# Reading an interface: a minibinder against RNF8

The starting design was a helical minibinder of 93 residues, modelled against the human ubiquitin ligase RNF8.

Target sequence: GSSGSSGVTGDRAGGRSWCLRRVGMSAGWLLLEDGCEVTVGRGFGVTYQLVSKICPLMISRNHCVLKQNPEGQWTIMDNKSLNGVWLNRARLEPLRVYSIHQGDYIQLGVPLENKENAEYEYEVTEEDWETIYPCLSPKSGPSSG

Starting binder sequence: SFGAAQKERQKKRLKRVRKENPEFFKTMSRKLGMSEEEIVAMMKSIIEGDEEKREELKKFLRKILDDPELREQIRANKQIGKLFAVLLIQVNQ

Predicted starting complex, target first:
């Protein structure tokens, strides 16, 4: 759905974008730019490269793909990842396309032993740059571990 | 962090935004006391994920975003807004 709302672009000009907000961290957001295919994985050719110091192989080289369908709706597809993609706690069938919406919860891979949550968990959200800006505060980043 | 293709894509975006919004870059240059080339270099360093300059790069963005005139232009212009969203996301990687 590329141009259906072209006459109102000025109202959304302030930097609003769909994002994957990393859960439990003030950093690690992924931007879902309109009209662009967004790939996520540990490989060098993806749009967002996830590099884990804890479990380097949890995330596949080309783990998942996000893009808009012809109607402009953002979607996610598990690109045959080794450790899976989960949408709202339900494992996605590889290579099947699923719509995602505000508030959806995406998990890439699985929790490590004795951990309740996976390292890479995201909330789907539409954000303004001002929402992201507070994370530049000097006090927001010390010693989080 | 950005993969290599994303870094190249965002550098092309920066070039396009500068070409299509010359007055914004002139205003930043005047308010920051930096040449436009220095501003572009700082933005490229953000896109590249320069960890050693990370705190300096955050302060650079903060100075821009705290300026009322620049902030208004960023909010009013989709191209500029998207550029800054990209920069904010990468600098916080």
């Amino acid at each position: 759905g590329s141009s259906g709302s072209s006459g109102v672009t000025g109202d959304r000009a302030g930097g609003r974008s769909w994002c994957l907000r990393r859960v439990g961290m003030s950093a690690g957001w992924l931007l879902l730019e309109d009209g662009c295919e967004v790939t996520v994985g540990r490989g060098f050719g993806v749009t967002y490269q996830l590099v884990s110091k804890i479990c380097p192989l949890m995330i596949s080289r080309n783990h998942c793909v996000l893009k808009q369908n012809p109607e402009g709706q953002w979607t996610i597809m598990d690109n045959k990842s080794l450790n899976g993609v989960w949408l709202n706690r339900a494992r996605l069938e590889p290579l099947r396309v699923y719509s995602i919406h505000q508030g959806d919860y995406i998990q890439l891979g699985v929790p490590l032993e004795n951990k309740e949550n996976a390292e890479y968990e995201y909330e789907v959200t539409e954000e303004d740059w001002e929402t992201i800006y507070p994370c530049l505060s000097p006090k927001s980043g010390p010693s989080s571990g | 962090s950005f993969g290599a293709a994303q870094k190249e894509r965002q550098k092309k975006r920066l070039k396009r935004v500068r070409k299509e919004n010359p007055e914004f870059f002139k205003t930043m240059s005047r308010k920051l006391g930096m040449s436009e080339e220095e501003i572009v270099a700082m933005m490229k360093s953000i896109i590249e994920g320069d960890e050693e300059k990370r705190e300096e790069l955050k302060k650079f963005l903060r100075k821009i975003l705290d300026d009322p005139e620049l902030r208004e232009q960023i909010r009013a212009n989709k191209q500029i807004g998207k550029l800054f969203a990209v920069l904010l996301i990468q600098v916080n990687q």

The binder sat across two patches. Its N-terminal loop formed backbone hydrogen bonds with target Thr47 and Gln49, while Arg9, Gln10 and Arg13 of helix 1 gathered around target Glu33. Helices 4 to 6 covered a largely hydrophobic surface that included target Trp129, Ile132, Tyr133 and Leu136.

Each step made substitutions in the template, meaning the best design up to that point. All structures, and every gain, loss or lack of change, were estimated by computation rather than measured.

## 1. Leu88Ile and Asn92Leu

In binder helix 6, Leu88 lay against target Trp129, Ile132, Tyr133 and Leu136, and Asn92 touched Cys135. The pair of substitutions was predicted to be neutral, and the template stayed. Ile88 kept the same partners and Leu92 added target Leu136, but binder Lys82 lost its hydrogen bonds, perhaps offsetting the gain.

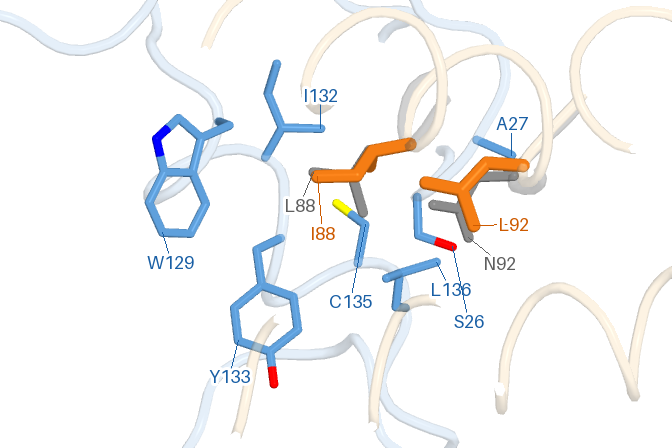
Leu88Ile and Asn92Leu, with old side chains in gray, new ones in orange, and target residues including Trp129, Cys135 and Leu136 in blue. Only one of the repeated predictions is pictured each time, with dashes for its possible hydrogen bonds; the text goes by what most predictions agree on, which may be fewer bonds.

## 2. Val86Thr

Val86, in helix 6, only grazed target Leu31 and Glu33. Threonine was predicted to be harmless but was not adopted. It rested on Leu31, while binder Arg9 left target Cys36. Being close to valine in shape, it probably disturbed little.

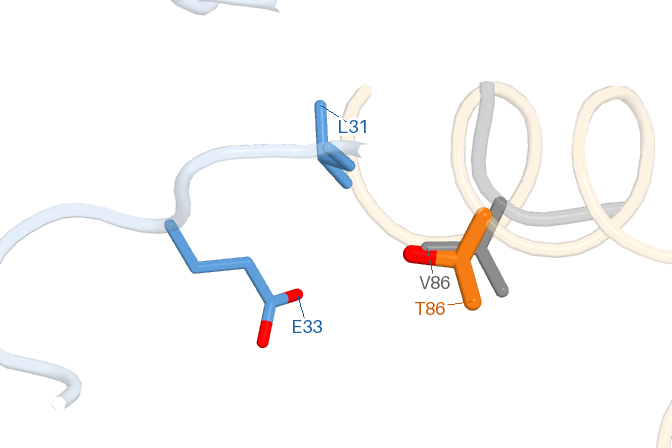
Val86Thr beside target Leu31 and Glu33.

## 3. Arg9Gln and Lys82Asp

Arg9 formed a salt bridge with target Glu33 and touched Cys36; Lys82, in helix 6, hydrogen-bonded to target Ser17 and the Arg16 backbone. The variant was a poorer predicted binder. Gln9 found no lasting partner, and Asp82 merely skimmed target residues 14 to 17. Shortening either side chain and removing its positive charge could explain the decline.

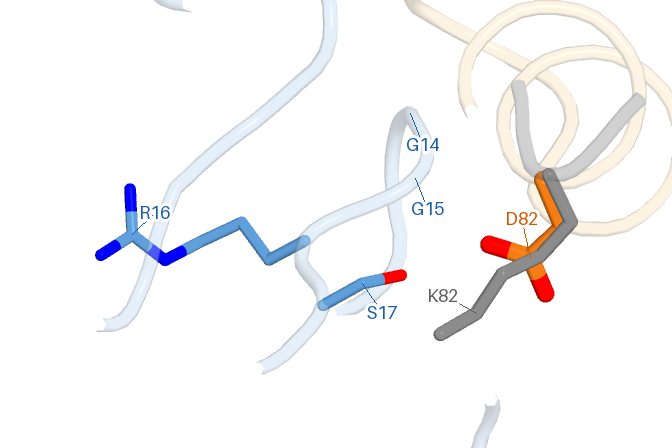
Lys82Asp with target Gly14, Gly15, Arg16 and Ser17.

## 4. Gly3Met

Gly3, in the N-terminal loop, shared a backbone hydrogen bond with target Thr47. Methionine was predicted to boost binding and entered the template. It leaned on Thr47 in a shifted pose, where binder Phe2 traded target Tyr48 for Glu37 and Thr39, and binder Ser1 and Gln10 lost hydrogen bonds. The benefit may have come from this wider rearrangement.

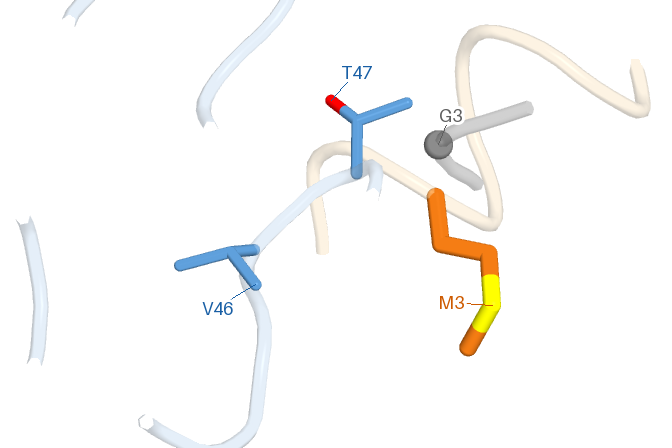
Gly3Met near target Val46 and Thr47, with the old binder laid onto the new pose.

## 5. Leu65Gly and Val86Leu

Leu65, in helix 4, covered target Trp129 and Tyr133, and Val86 now rested on target Leu31. This variant was far inferior by the score. It could not be placed reliably on the target, so no new contacts could be read. Glycine removes a hydrophobic side chain and tends to weaken helices, a plausible cause, although Leu86 may have contributed.

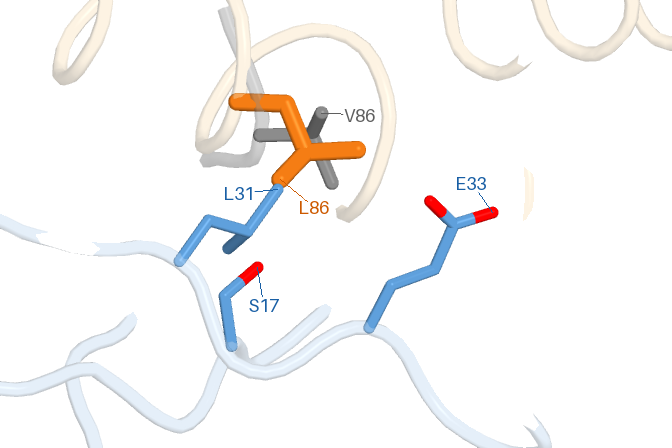
Val86Leu with target Ser17, Leu31 and Glu33.

## 6. Ala85Met

The small Ala85 of helix 6 touched target Arg16 and Trp129. Its substitution was predicted to be beneficial and was carried forward alongside Met3. Met85 reached target Ser17, Leu31, Glu127, Asp128, Trp129 and Ile132, while binder Arg9 and Gln10 regained their bonds to Glu33. The long, flexible, nonpolar side chain probably filled space that alanine had left empty.

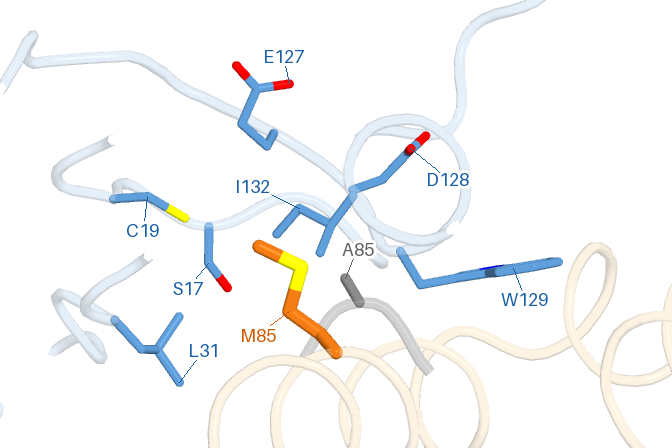
Ala85Met among target Ser17, Leu31, Glu127, Asp128, Trp129 and Ile132.

## 7. Ala76Ser

Ala76, in helix 5, had no consistent contact with the target. Serine was predicted to diminish binding greatly. It just brushed target Ala13, binder Arg75 came near the likewise positive target Arg12, and the N-terminal loop lost contacts. Repulsion or serine's lower helix propensity might have mattered, but the local contacts did not explain so large a drop.

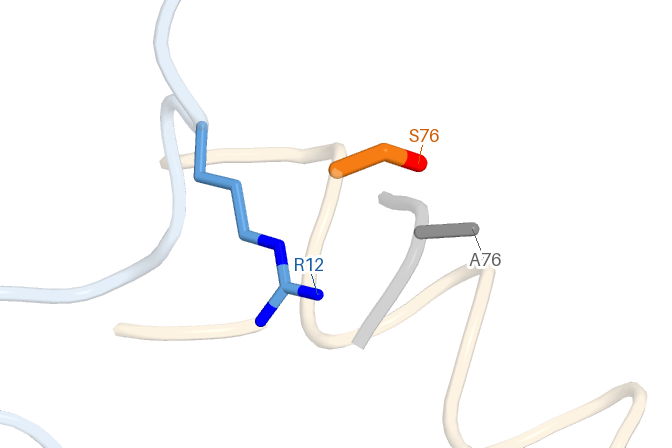
Ala76Ser with target Arg12.

## 8. Lys82Leu and Ile89Tyr

In the template's helix 6, Lys82 touched target Gly15, and Ile89 nestled among target Trp29, Leu30, Leu31 and Ile132. The result was a much poorer predicted binder. The pose moved: Leu82 met Glu33 and Trp129, while Tyr89 met Leu30 and Tyr48 and made a backbone hydrogen bond to Tyr133. Tyrosine may have been too bulky for isoleucine's niche, though its effect was not isolated.

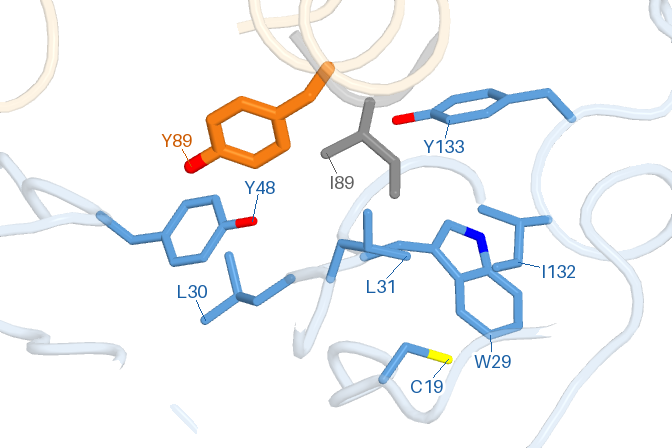
Ile89Tyr with target Trp29, Leu30, Leu31, Tyr48, Ile132 and Tyr133.

## 9. Met85Val

Met85 spanned the target surface from Ser17 and Leu31 to Trp129 and Ile132. Valine was predicted to be strongly deleterious. It retained only Leu31 and Trp129, and the binder shifted. Together with the alanine comparison, this suggested that the position needed reach as well as hydrophobicity.

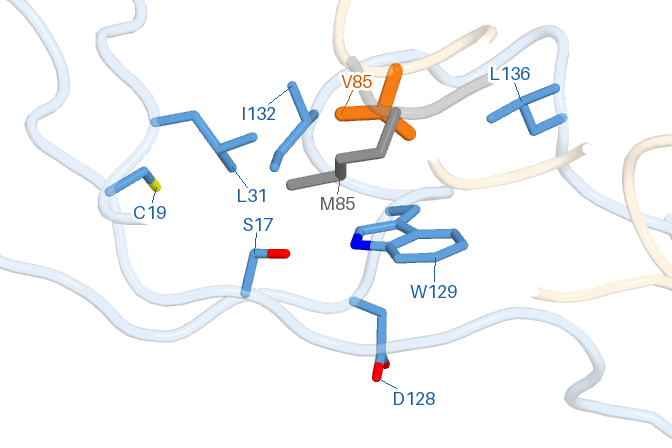
Met85Val among target Ser17, Leu31, Trp129 and Ile132.

## 10. Arg71Phe and Gly81Leu

Arg71 of helix 5 lay against target Trp129, which Gly81 of helix 6 scarcely reached. Together the substitutions were predicted to be very harmful. No trustworthy pose emerged, leaving the cause uncertain. Crowding around Trp129 by either the rigid ring or the added leucine was one possibility.

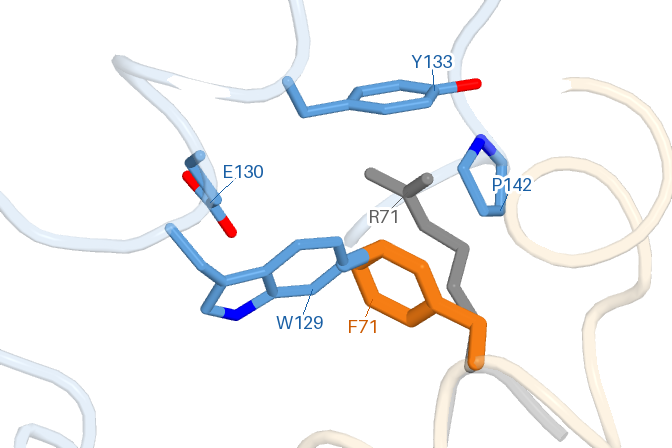
Arg71Phe with target Trp129, Glu130 and Tyr133.

## 11. Arg9Ile

In helix 1, Arg9 paired with target Glu33 and rested against Cys36. Isoleucine made a far poorer predicted binder. Ile9 held neither partner, and binder Ser1 and Phe2 lost contacts, although Met3 gained target Gln49. Like glutamine earlier, isoleucine presumably lacked the length and charge to engage this acidic site.

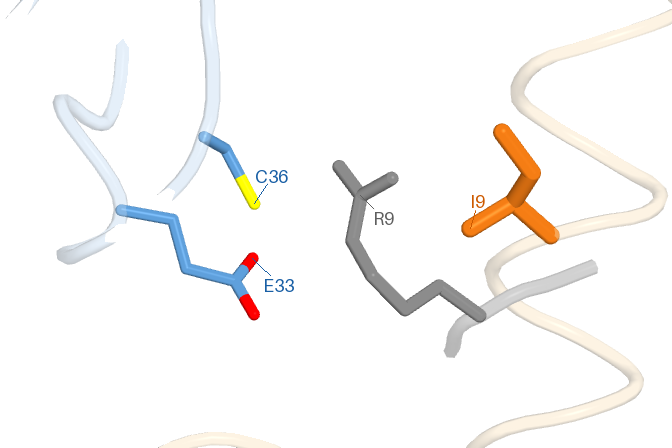
Arg9Ile beside target Glu33 and Cys36.

## 12. Gln10Leu and Arg62Tyr

Gln10 hydrogen-bonded to target Glu33, while Arg62 of helix 4 lay on target Leu136 and bonded to its backbone. By the score, the variant was markedly inferior. In an altered pose, Leu10 had no stable partner and Tyr62 touched target Cys135. Losing either polar link could have loosened the binder's placement.

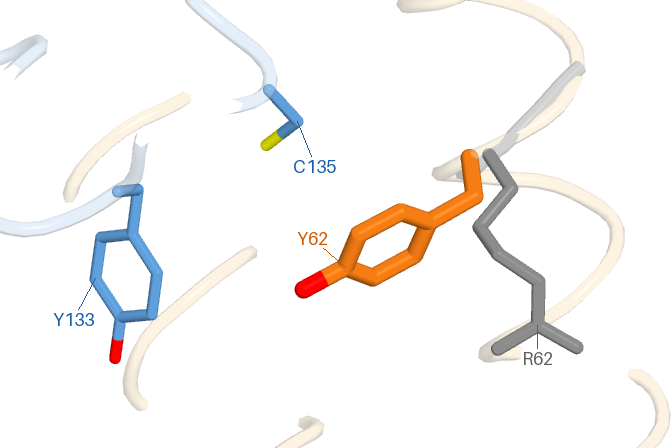
Arg62Tyr near target Tyr133 and Cys135, with the old binder laid onto the new pose.

## 13. Ile74Tyr and Arg75Met

In helix 5, Ile74 contacted target Trp129, and Arg75 formed a salt bridge with target Glu130. These substitutions were predicted to diminish binding sharply. Both new residues touched Trp129, and Met75 also reached Arg12 and the Ala13 backbone. The salt bridge vanished, however, and binder Lys58 and Arg62 left target Leu136; those losses probably outweighed the new packing.

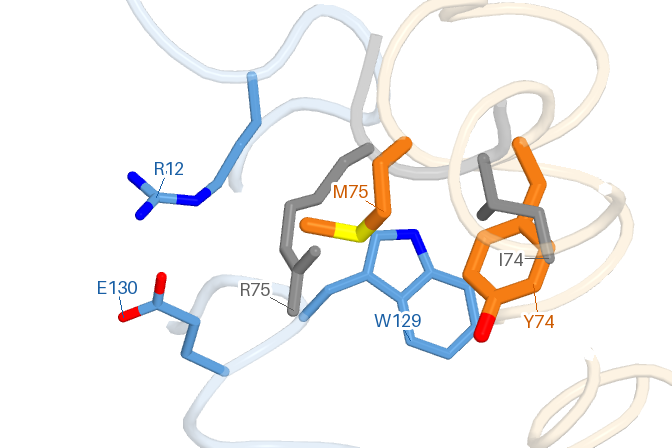
Ile74Tyr and Arg75Met with target Arg12, Trp129 and Glu130.

## 14. Leu65Asn

Leu65 sat against the rings of target Trp129 and Tyr133. Asparagine was predicted to be highly deleterious. It kept both neighbours and even hydrogen-bonded to Trp129, while the N-terminal contacts rearranged. One bond may not have repaid the cost of stripping water from an amide. A need for nonpolar bulk here would also fit the glycine variant.

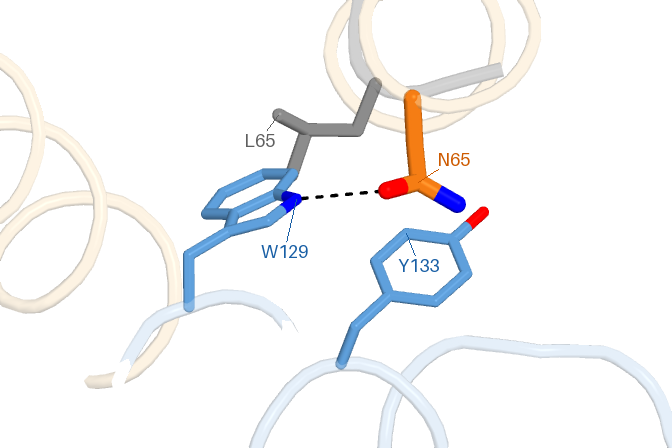
Leu65Asn beside target Trp129 and Tyr133.

## 15. Met3Gly and Asn92Leu

Met3 shared a backbone hydrogen bond with target Gly45, and Asn92 touched target Ala27. The combination was predicted to be helpful and became the template. Leu92 settled on target Cys135 and Leu136, and the loop recovered its original contacts with Thr47, Tyr48 and Gln49. Since Met3 had helped earlier and Leu92 had been part of a neutral pair, their effects may have depended on context, which now included Met85. Neither substitution could be credited alone.

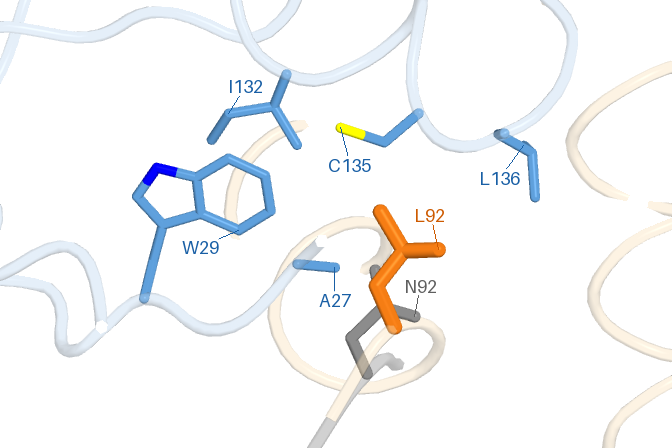
Asn92Leu with target Ala27, Trp29, Cys135 and Leu136.

## 16. Gly81Arg

Gly81, in helix 6, made only glancing contact with target Trp129. Arginine gave a poorer predicted binder and was dropped. It did little more than brush target Gly15, while binder Gln6 and Gln10 lost hydrogen bonds. A large side chain here may have disturbed the binder's seating, as leucine might have in step 10.

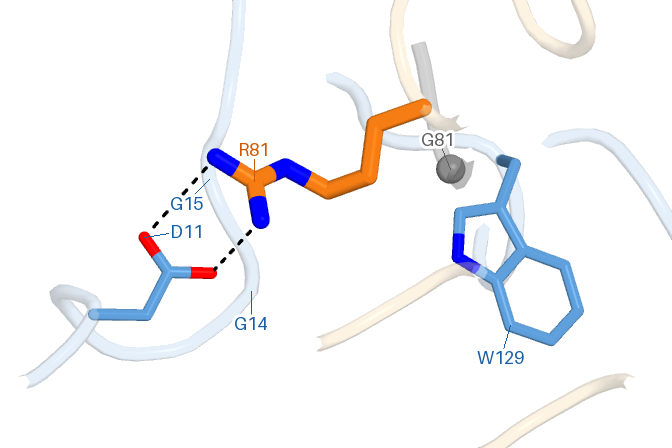
Gly81Arg with target Asp11, Gly14, Gly15 and Trp129.

## The resulting design and what RNF8 wanted

The best design came from step 15 and was a far better predicted binder than the start. It carried Ala85Met and Asn92Leu, with position 3 back at glycine, and its interface was modelled with confidence.

Final binder sequence: SFGAAQKERQKKRLKRVRKENPEFFKTMSRKLGMSEEEIVAMMKSIIEGDEEKREELKKFLRKILDDPELREQIRANKQIGKLFMVLLIQVLQ

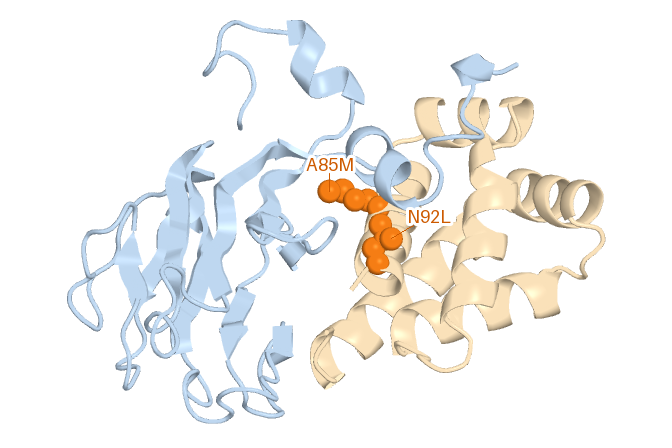
The final complex, with the target in pale blue, the binder in pale orange and side chains that differ from the start as orange spheres.

The predictions favored nonpolar cover for target Trp129, Ile132, Tyr133 and Leu136: a long, flexible methionine at binder position 85, leucine at 65, and aliphatic residues at 74, 88, 89 and 92, although those four were varied only in pairs.

Around that core, they favored polar partners: binder Arg9 by target Cys36, Gln10 and Arg13 at target Glu33, Arg62 at the Leu136 backbone, Arg75 at Glu130 and Lys82 at Ser17. Of these, only Arg9 was tested alone, and its salt bridge was absent from the final model.

They disfavored short side chains at binder position 85, a polar amide at 65, serine at 76, bulk at 81, and trading the polar links for hydrophobic residues.